The starting design is an 89-residue minibinder aimed at heptaprenyl diphosphate synthase component 1 from Bacillaceae. It lays two helices across a mostly helical face of the target, with loops and a strand extending the interface. Every structure and binding effect described here is computed, not measured.

Target sequence: MDMQQQMEQVRTRIQRAIAHSYVDRYIQPRIIDEDRILFALSMLRSAQVDANIALDYVFAMMLIQLALDTHDEIDEQQTIQQRQLTVLAGDLYSGLYYEFLARRHDISLIRRFAEAIKEINIQKIRLQQLSLDDLERFHCIGVIESALLCKLAEHVHADEWGELAYHLFSLKRVHRDGAKSKASIDYIDYCKRKLQDLLPFHIDEEVKERFSHLLA

Starting binder: MLSLEELGISYIEIDGKKENPTLSYAPKPLVEDVDDLSDEEFLEKFKKVIKEAFDIDLEENKKFAKKNGIKEVLELIEKFKKIVDDIQK

In silico complex, binder last:
Amino acid sequence: MDMQQQMEQVRTRIQRAIAHSYVDRYIQPRIIDEDRILFALSMLRSAQVDANIALDYVFAMMLIQLALDTHDEIDEQQTIQQRQLTVLAGDLYSGLYYEFLARRHDISLIRRFAEAIKEINIQKIRLQQLSLDDLERFHCIGVIESALLCKLAEHVHADEWGELAYHLFSLKRVHRDGAKSKASIDYIDYCKRKLQDLLPFHIDEEVKERFSHLLA
Amino acid sequence: MLSLEELGISYIEIDGKKENPTLSYAPKPLVEDVDDLSDEEFLEKFKKVIKEAFDIDLEENKKFAKKNGIKEVLELIEKFKKIVDDIQK
């Protein structure tokens, strides 16, 4: 099964799992990050994980990511109904992930994702509560964007992909937010240098092509 | 690492009220130190913490849905109860 077919299977499975006619009417459509799906599938292929197991792992990881992203959307400008539905939607997505992994009896992966969730929440609190300089902020964001991928990499003994995920998804996020300051420009250059050092590490051509615009 | 209490101290303001995003709005982190637990002990603690966290959120959403007559939210809560039951297995 080729990579595009695997990505479509994961995307479709996620869309079916999260769809709810009432919720979809009142909160914004969930954005499924296909870059993250591609990265994870490529990592798992490189680690020679069975294709069906890889689809399951990426599905579970993406549900966690969606839950975290959904709860981040809660803010003071929402109506009470929007906040209640946003909380409930995020809880649904995390509940589906927990149920899925419990059925597989993959306790080790549940543990690793729980560690990632804990670290992500700590870094989000640091960003919200602490007066951080720009580089400290970028590192918090890098952990937030990559912790799930890093733990999945550890789970399948592909730890070198974790460092790649950190720098790649940090770079992606800073590009999205716009590089305005010298600190942002320096951080982008740093991530590019780290990624260039990692290029002798054999990654899928599909990953290289999809992210080539960030590396230019 | 930070305890659940330390995570629960942080607030954001919504409508002039302080809200605790860690307890109400995030996937329920397992904040206790579980490194020394066997996998079986970890799984039992995980199930308990998740059930307790979901029960709180479900009760709040149920009260809101009943007060405002929102049948669709009550139906979603029933789906959630099944998920929680399946996690407990």

The binder's first helix sets F42, F46, I50 and F54 against a surface that includes target G95, Y98 and I110, while binder D39 forms a salt bridge with target R111. Its second helix runs from target Y22 past L88 and L92 to E99. Three binder aspartates, D35, D57 and D86, sit near like charges on the target: E115, D91 and E99, respectively. Each step makes substitutions in the parent, meaning the best design so far.

## Step 1: L30V/D57L/I83S

Is L30V/D57L/I83S predicted to bind worse than the parent?

Result: Yes, worse. In the parent, binder L30 grazes target K118, D57 lies against target D91, and I83 covers target G95, L96 and E99. The variant has no reliable pose. Serine may leave that last patch poorly covered, but the three effects can't be separated.

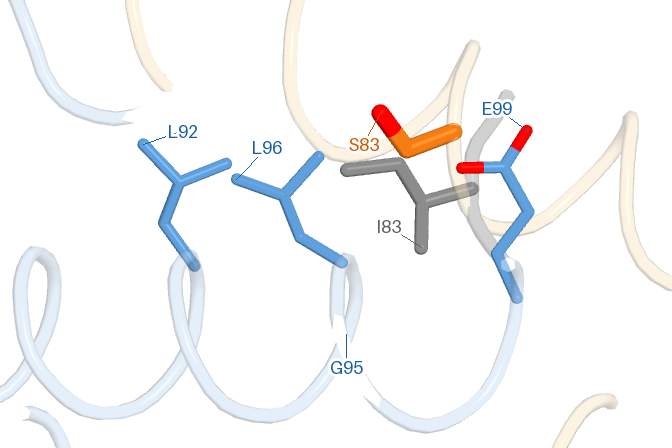
Binder I83S, with the old side chain gray, the new one orange, and target L92, G95, L96 and E99 blue. Only one of the repeated predictions is pictured each time, with dashes for its possible hydrogen bonds; some don't hold up in repeat predictions, and the text doesn't count them.

## Step 2: S10T

If we introduce S10T, should we expect the binder to improve?

Result: No, expect no meaningful change. Serine on the binder's first strand has no stable target contact, and threonine, one methyl group larger, only brushes target I125 and Q129.

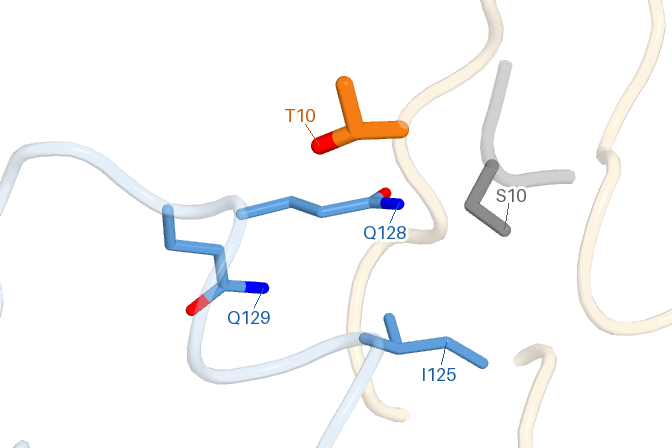
Binder S10T with target I125, Q128 and Q129.

## Step 3: E60Q

If built, would E60Q be expected to beat the parent at binding?

Result: Probably not; they're predicted to be even. The pose moves, but this first-helix position only skims target Q84, whether it carries an acid or a neutral amide.

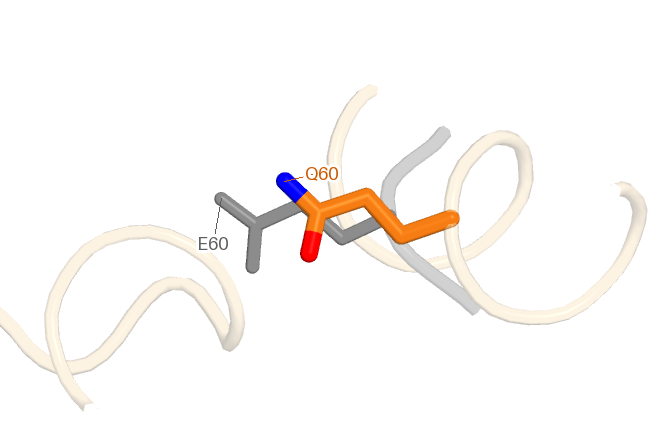
Binder E60Q, with no target residue near enough to draw.

## Step 4: L7Y/F42I/F80A

Is L7Y/F42I/F80A favourable or unfavourable for predicted binding?

Result: Unfavourable. The parent's L7 touches target I122 and I125, its F42 meets target I110 and R111, and its F80 meets target L88, D91 and L92. The variant can't be placed with confidence. Removing an aromatic ring from each helix plausibly costs packing, though no single substitution can be blamed.

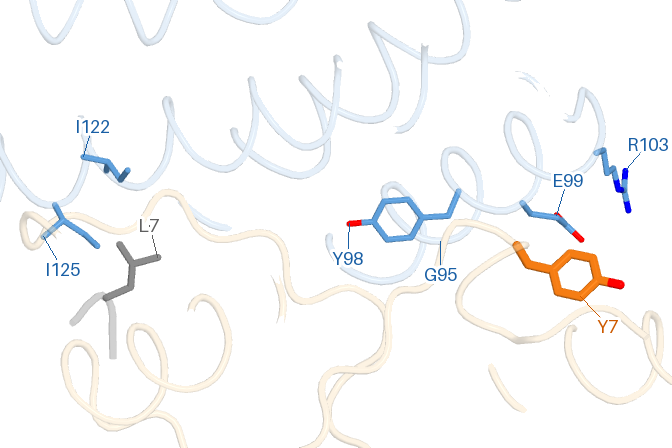
Binder L7Y, laid onto the parent's pose, with target residues including Y98, E99, I122 and I125.

## Step 5: Y25W

Does Y25W fall below the parent in modelled binding?

Result: No, they're comparable. The binder's loop tyrosine rests against target H71, I74 and V87. Tryptophan keeps the latter two contacts and meets H71 through a backbone hydrogen bond, so either aromatic seems to suit this pose. The parent keeps Y25.

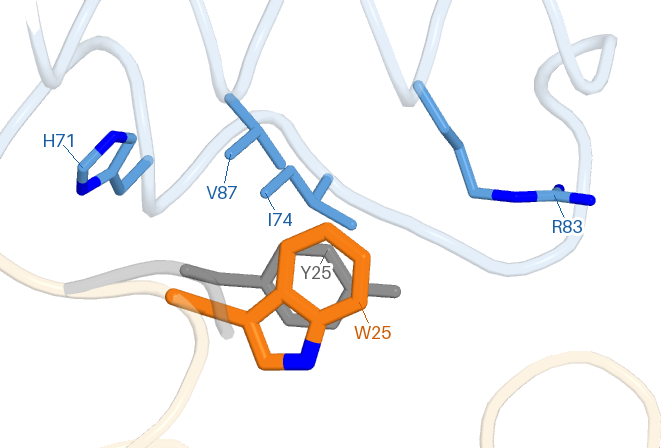
Binder Y25W with target H71, I74, R83 and V87.

## Step 6: L37F/S38D/D57E

Should we expect L37F/S38D/D57E to improve the binder?

Result: No, expect a decline. Binder L37 has a backbone hydrogen bond to target R111, which binder S38 also grazes. Swapping binder D57 for glutamate retains the negative charge at a position beside target D91. With no dependable pose for the variant, the cause stays open.

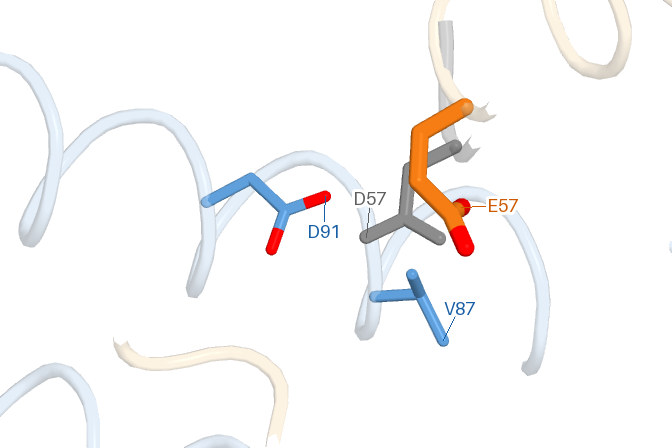
Binder D57E with target V87 and D91.

## Step 7: F80I

Would an F80I variant beat the parent in predicted binding?

Result: Most likely, yes. On the binder's second helix, isoleucine keeps phenylalanine's contacts with target L88 and L92 but drops the one with D91. The pose adjusts, and binder I77 now reaches target L88 too. A compact aliphatic group may fit these leucines better than a ring that extends to an acid. F80I carries forward.

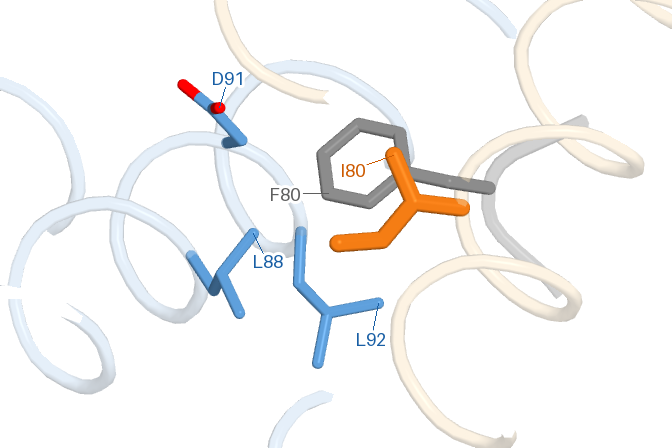
Binder F80I with target L88, D91 and L92.

## Step 8: E59K

Is E59K predicted to help or hurt binding?

Result: Neither; it looks neutral. Neither side chain makes a lasting target contact from this first-helix position, which may be why reversing the charge matters little. The binder does shift, and its P29 leaves target K118.

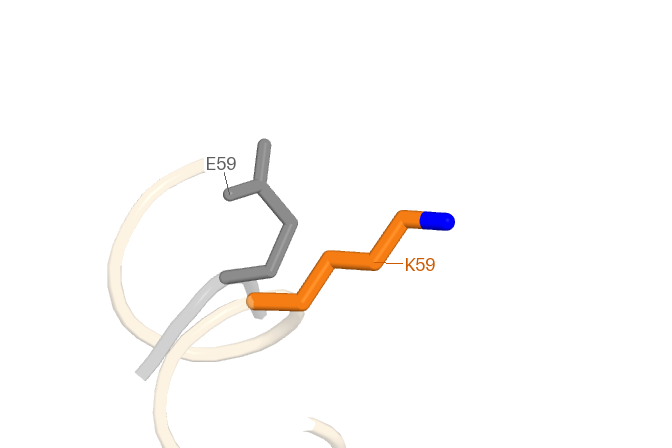
Binder E59K, with no target residue within drawing range.

## Step 9: L58Y

Is L58Y expected to bind less well than the parent?

Result: Yes, worse. Binder L58 just reaches target L88, whereas tyrosine finds no regular partner. Binder P29, D57 and N61 also lose their packing against target K118, D91 and Q84, respectively. The bulkier ring may disturb how the first helix sits.

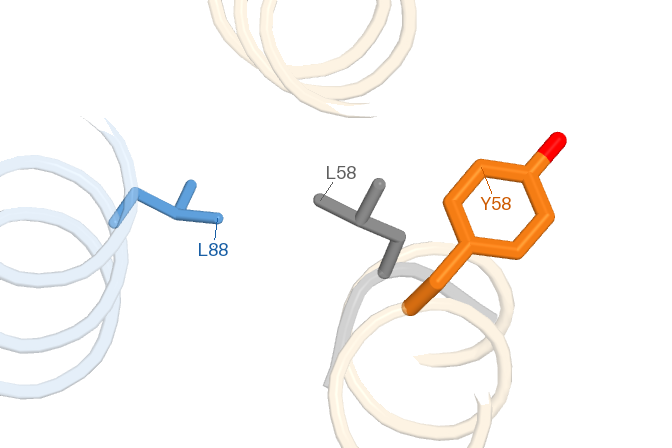
Binder L58Y with target L88.

## Step 10: N20D

If we make N20D, should we expect a better binder?

Result: No, expect a decline. Asparagine on the binder's second strand has no consistent target contact, and aspartate only grazes target I125. The pose changes and binder P27 loses target L68, but the local contacts don't explain the drop.

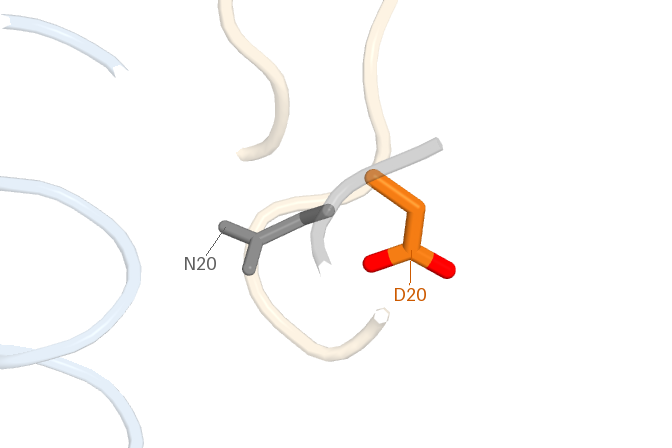
Binder N20D, with the parent laid onto the new pose and no target residue close enough to show.

## Step 11: E72L/K79L/I87M

If built, would E72L/K79L/I87M be expected to outdo the parent?

Result: Probably not; it's predicted to fall far short. All three positions line the binder's second helix, with E72 against target Y22, K79 against target L92, and I87 against target Y98 and E99. No trustworthy pose emerges. A more hydrophobic helix doesn't help in this combination, though the responsible substitution is unknown.

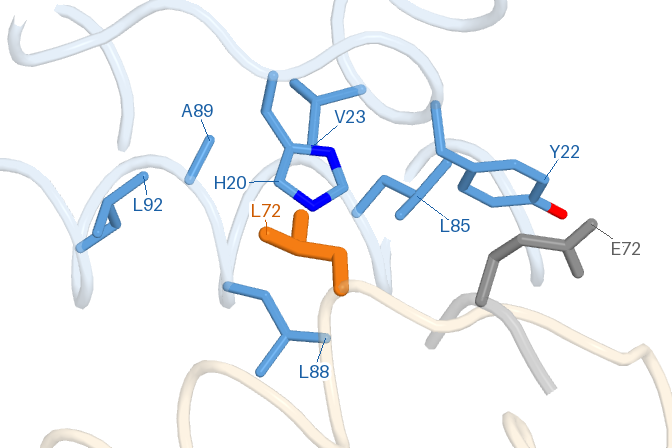
Binder E72L, laid onto the parent's pose, with target residues including H20, Y22, L85 and L88.

## Step 12: V73A

Is V73A favourable or unfavourable for modelled binding?

Result: Favourable. Binder V73 leans on target Y22, while alanine meets target Q84 instead. Nearby, binder I70 gains target I80, Q81 and Q84, although binder D57 and N61 lose packing on target D91 and Q84. Trimming the side chain may let the loop before the second helix settle against the target. V73A joins F80I in the parent.

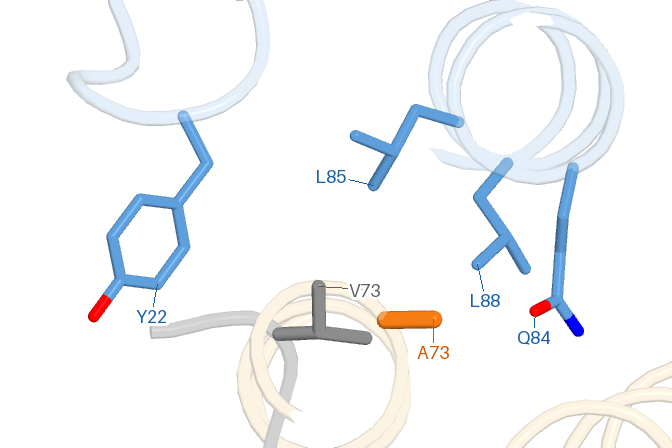
Binder V73A with target Y22, Q84, L85 and L88.

## Step 13: F54Y/I83V/D86N

Is F54Y/I83V/D86N predicted to bind worse than the parent?

Result: No, it's better. Binder F54 lies against target D91, S94 and Y98. Tyrosine keeps a ring there and adds hydrogen bonds to target S94 and the backbone of D91 and G95. Binder V83 covers the same residues as isoleucine, while N86 replaces a like-charge pairing with a hydrogen bond to target E99.

The pose also changes: binder I14 moves from target I122 and I125 to E76 and R83, and binder I12 gains target I74. Better polar matching is a plausible explanation, but no substitution is tested alone. All three carry forward.

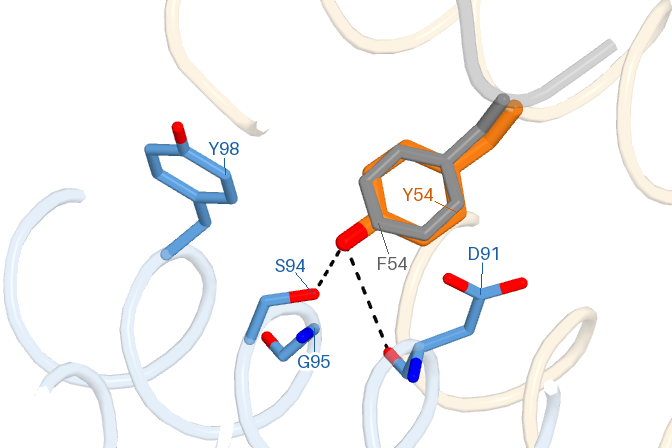
Binder F54Y with target D91, S94, G95 and Y98.

## Step 14: I87K

If we introduce I87K, should we expect an improvement?

Result: No, expect a decline. Binder I87 sits against target Y98 and E99. Lysine could in principle pair with that glutamate, yet it holds no stable contact, suggesting that nonpolar packing matters more here. As the pose moves, binder I12 and I14 lose their recent contacts, while binder P27 gains target A67, L68 and S94.

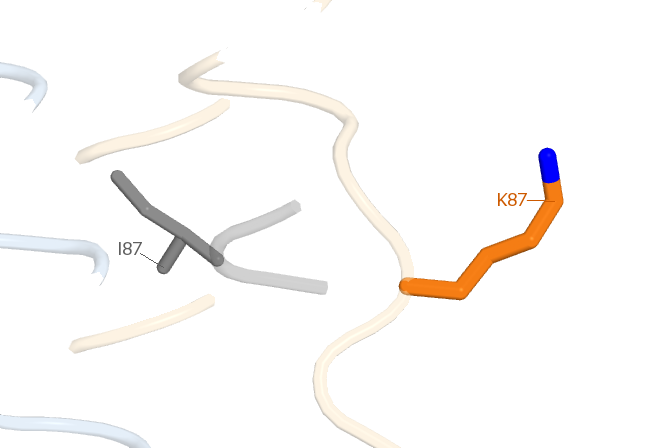
Binder I87K, with the parent laid onto the new pose and no target residue near enough to draw.

## Step 15: N20Y

Would an N20Y variant beat the parent in computed binding?

Result: Probably not; they'd be even. In this parent, binder N20 touches target Q84. Tyrosine spreads over target R83, Q84 and V87 and hydrogen bonds to the backbone of the first two. Losses elsewhere may offset this, including binder Y25's hydrogen bond to the backbone of target D91. N20 stays.

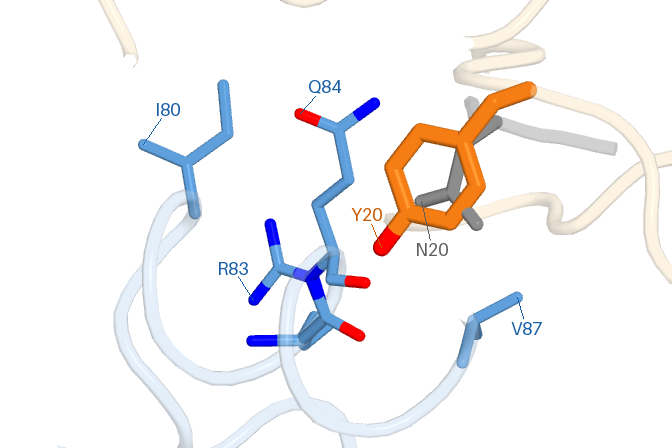
Binder N20Y with target I80, R83, Q84 and V87.

## Step 16: F42L/E75P/V83T

Is F42L/E75P/V83T predicted to help or hurt binding?

Result: It looks unfavourable. Binder position 42 loses target I107, position 75 loses its hydrogen bond to target Y22, and position 83 keeps its partners. The pose shifts, breaking the salt bridge from binder E19 to target R83. Proline may also strain the second helix, but its share of the decline is unknown.

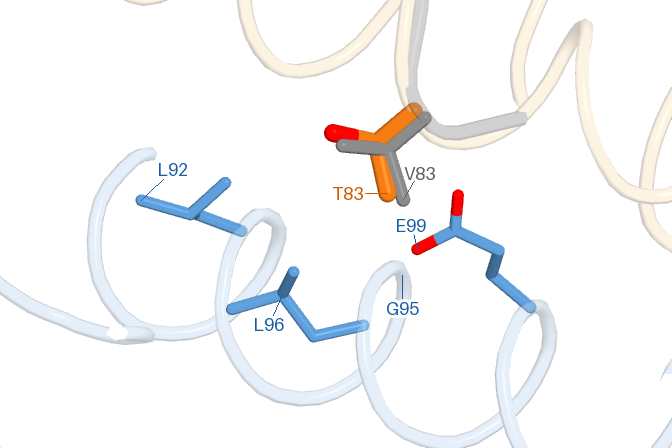
Binder V83T with target L92, G95, L96 and E99.

## Step 17: A26V/E72M/I87V

Is A26V/E72M/I87V worse than the parent in predicted binding?

Result: No, they're comparable. Binder V26 adds target A114 and a backbone hydrogen bond to target N121, while binder S24 loses its own bond to N121. Binder M72 keeps glutamate's packing without its hydrogen bonds to target Y26 and Q81, and binder V87 retains target Y98 and E99. Gains and losses may cancel, and the parent stands.

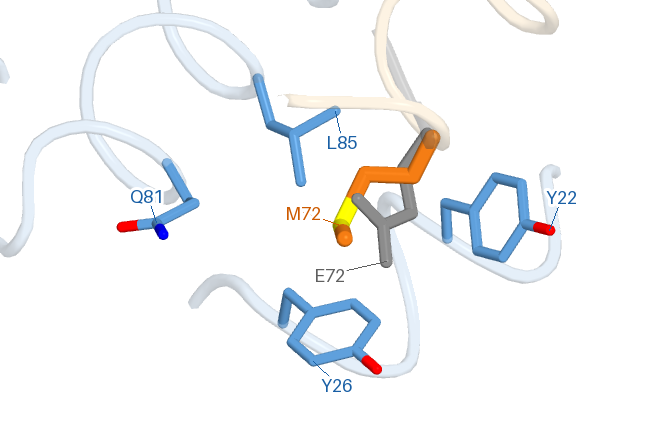
Binder E72M with target Y22, Y26, Q81 and L85.

## Step 18: V31M/D39F/I87W

Should we expect V31M/D39F/I87W to improve the binder?

Result: No, expect a large decline. Binder position 31 loses target A114, and position 39 gives up its salt bridge to target R111. Binder W87 adds target A102, but binder T22 and A26 lose their packing. The missing salt bridge is one plausible cause, though the substitutions aren't tested separately.

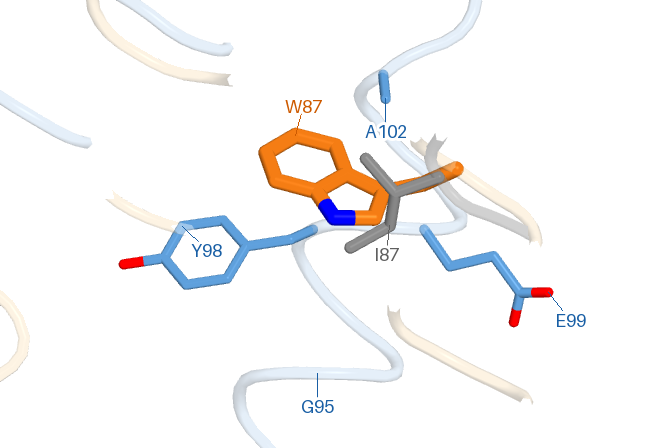
Binder I87W with target G95, Y98, E99 and A102.

## What this target wants from a binder

The best design in the series is the step 13 variant, carrying F54Y/V73A/F80I/I83V/D86N. It ranks far above the start in predicted binding, and its interface is modelled with confidence.

Final binder: MLSLEELGISYIEIDGKKENPTLSYAPKPLVEDVDDLSDEEFLEKFKKVIKEAYDIDLEENKKFAKKNGIKEALELIEKIKKVVDNIQK

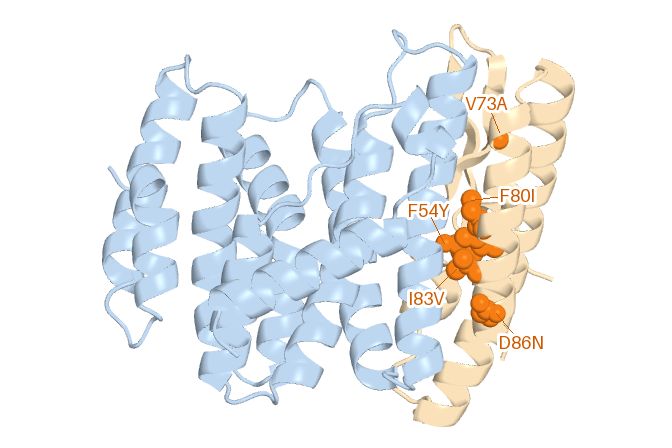
The final complex, with the target pale blue, the binder pale orange, and side chains that differ from the start as orange spheres.

The predictions favour a largely nonpolar interface carried by the two helices. On the first, binder F42, F46 and I50 cover the surface around target Y98, I107 and I110. On the second, binder L76, I77 and I80 gather around target L88, while binder V83 and I87 continue toward target E99. Modest size suits this helix: alanine beats valine at 73, and isoleucine beats phenylalanine at 80, each as a single substitution. Position 87 appears to prefer a branched nonpolar side chain.

Around that core, the predictions favour matched polar groups. Binder Y54 hydrogen bonds around target D91 and S94, and neutral binder N86 pairs with target E99, although their benefit is seen only together with V83. Binder D39 supplies an acid for target R111, and binder Y25 places a hydrogen-bonding aromatic beside target H71.

The predictions argue against lysine at binder position 87, tyrosine at 58 and aspartate at 20. More tentatively, since the evidence comes from combined substitutions, they favour keeping the ring at 42 and the acid at 39, keeping 83 nonpolar, and leaving proline out of the second helix.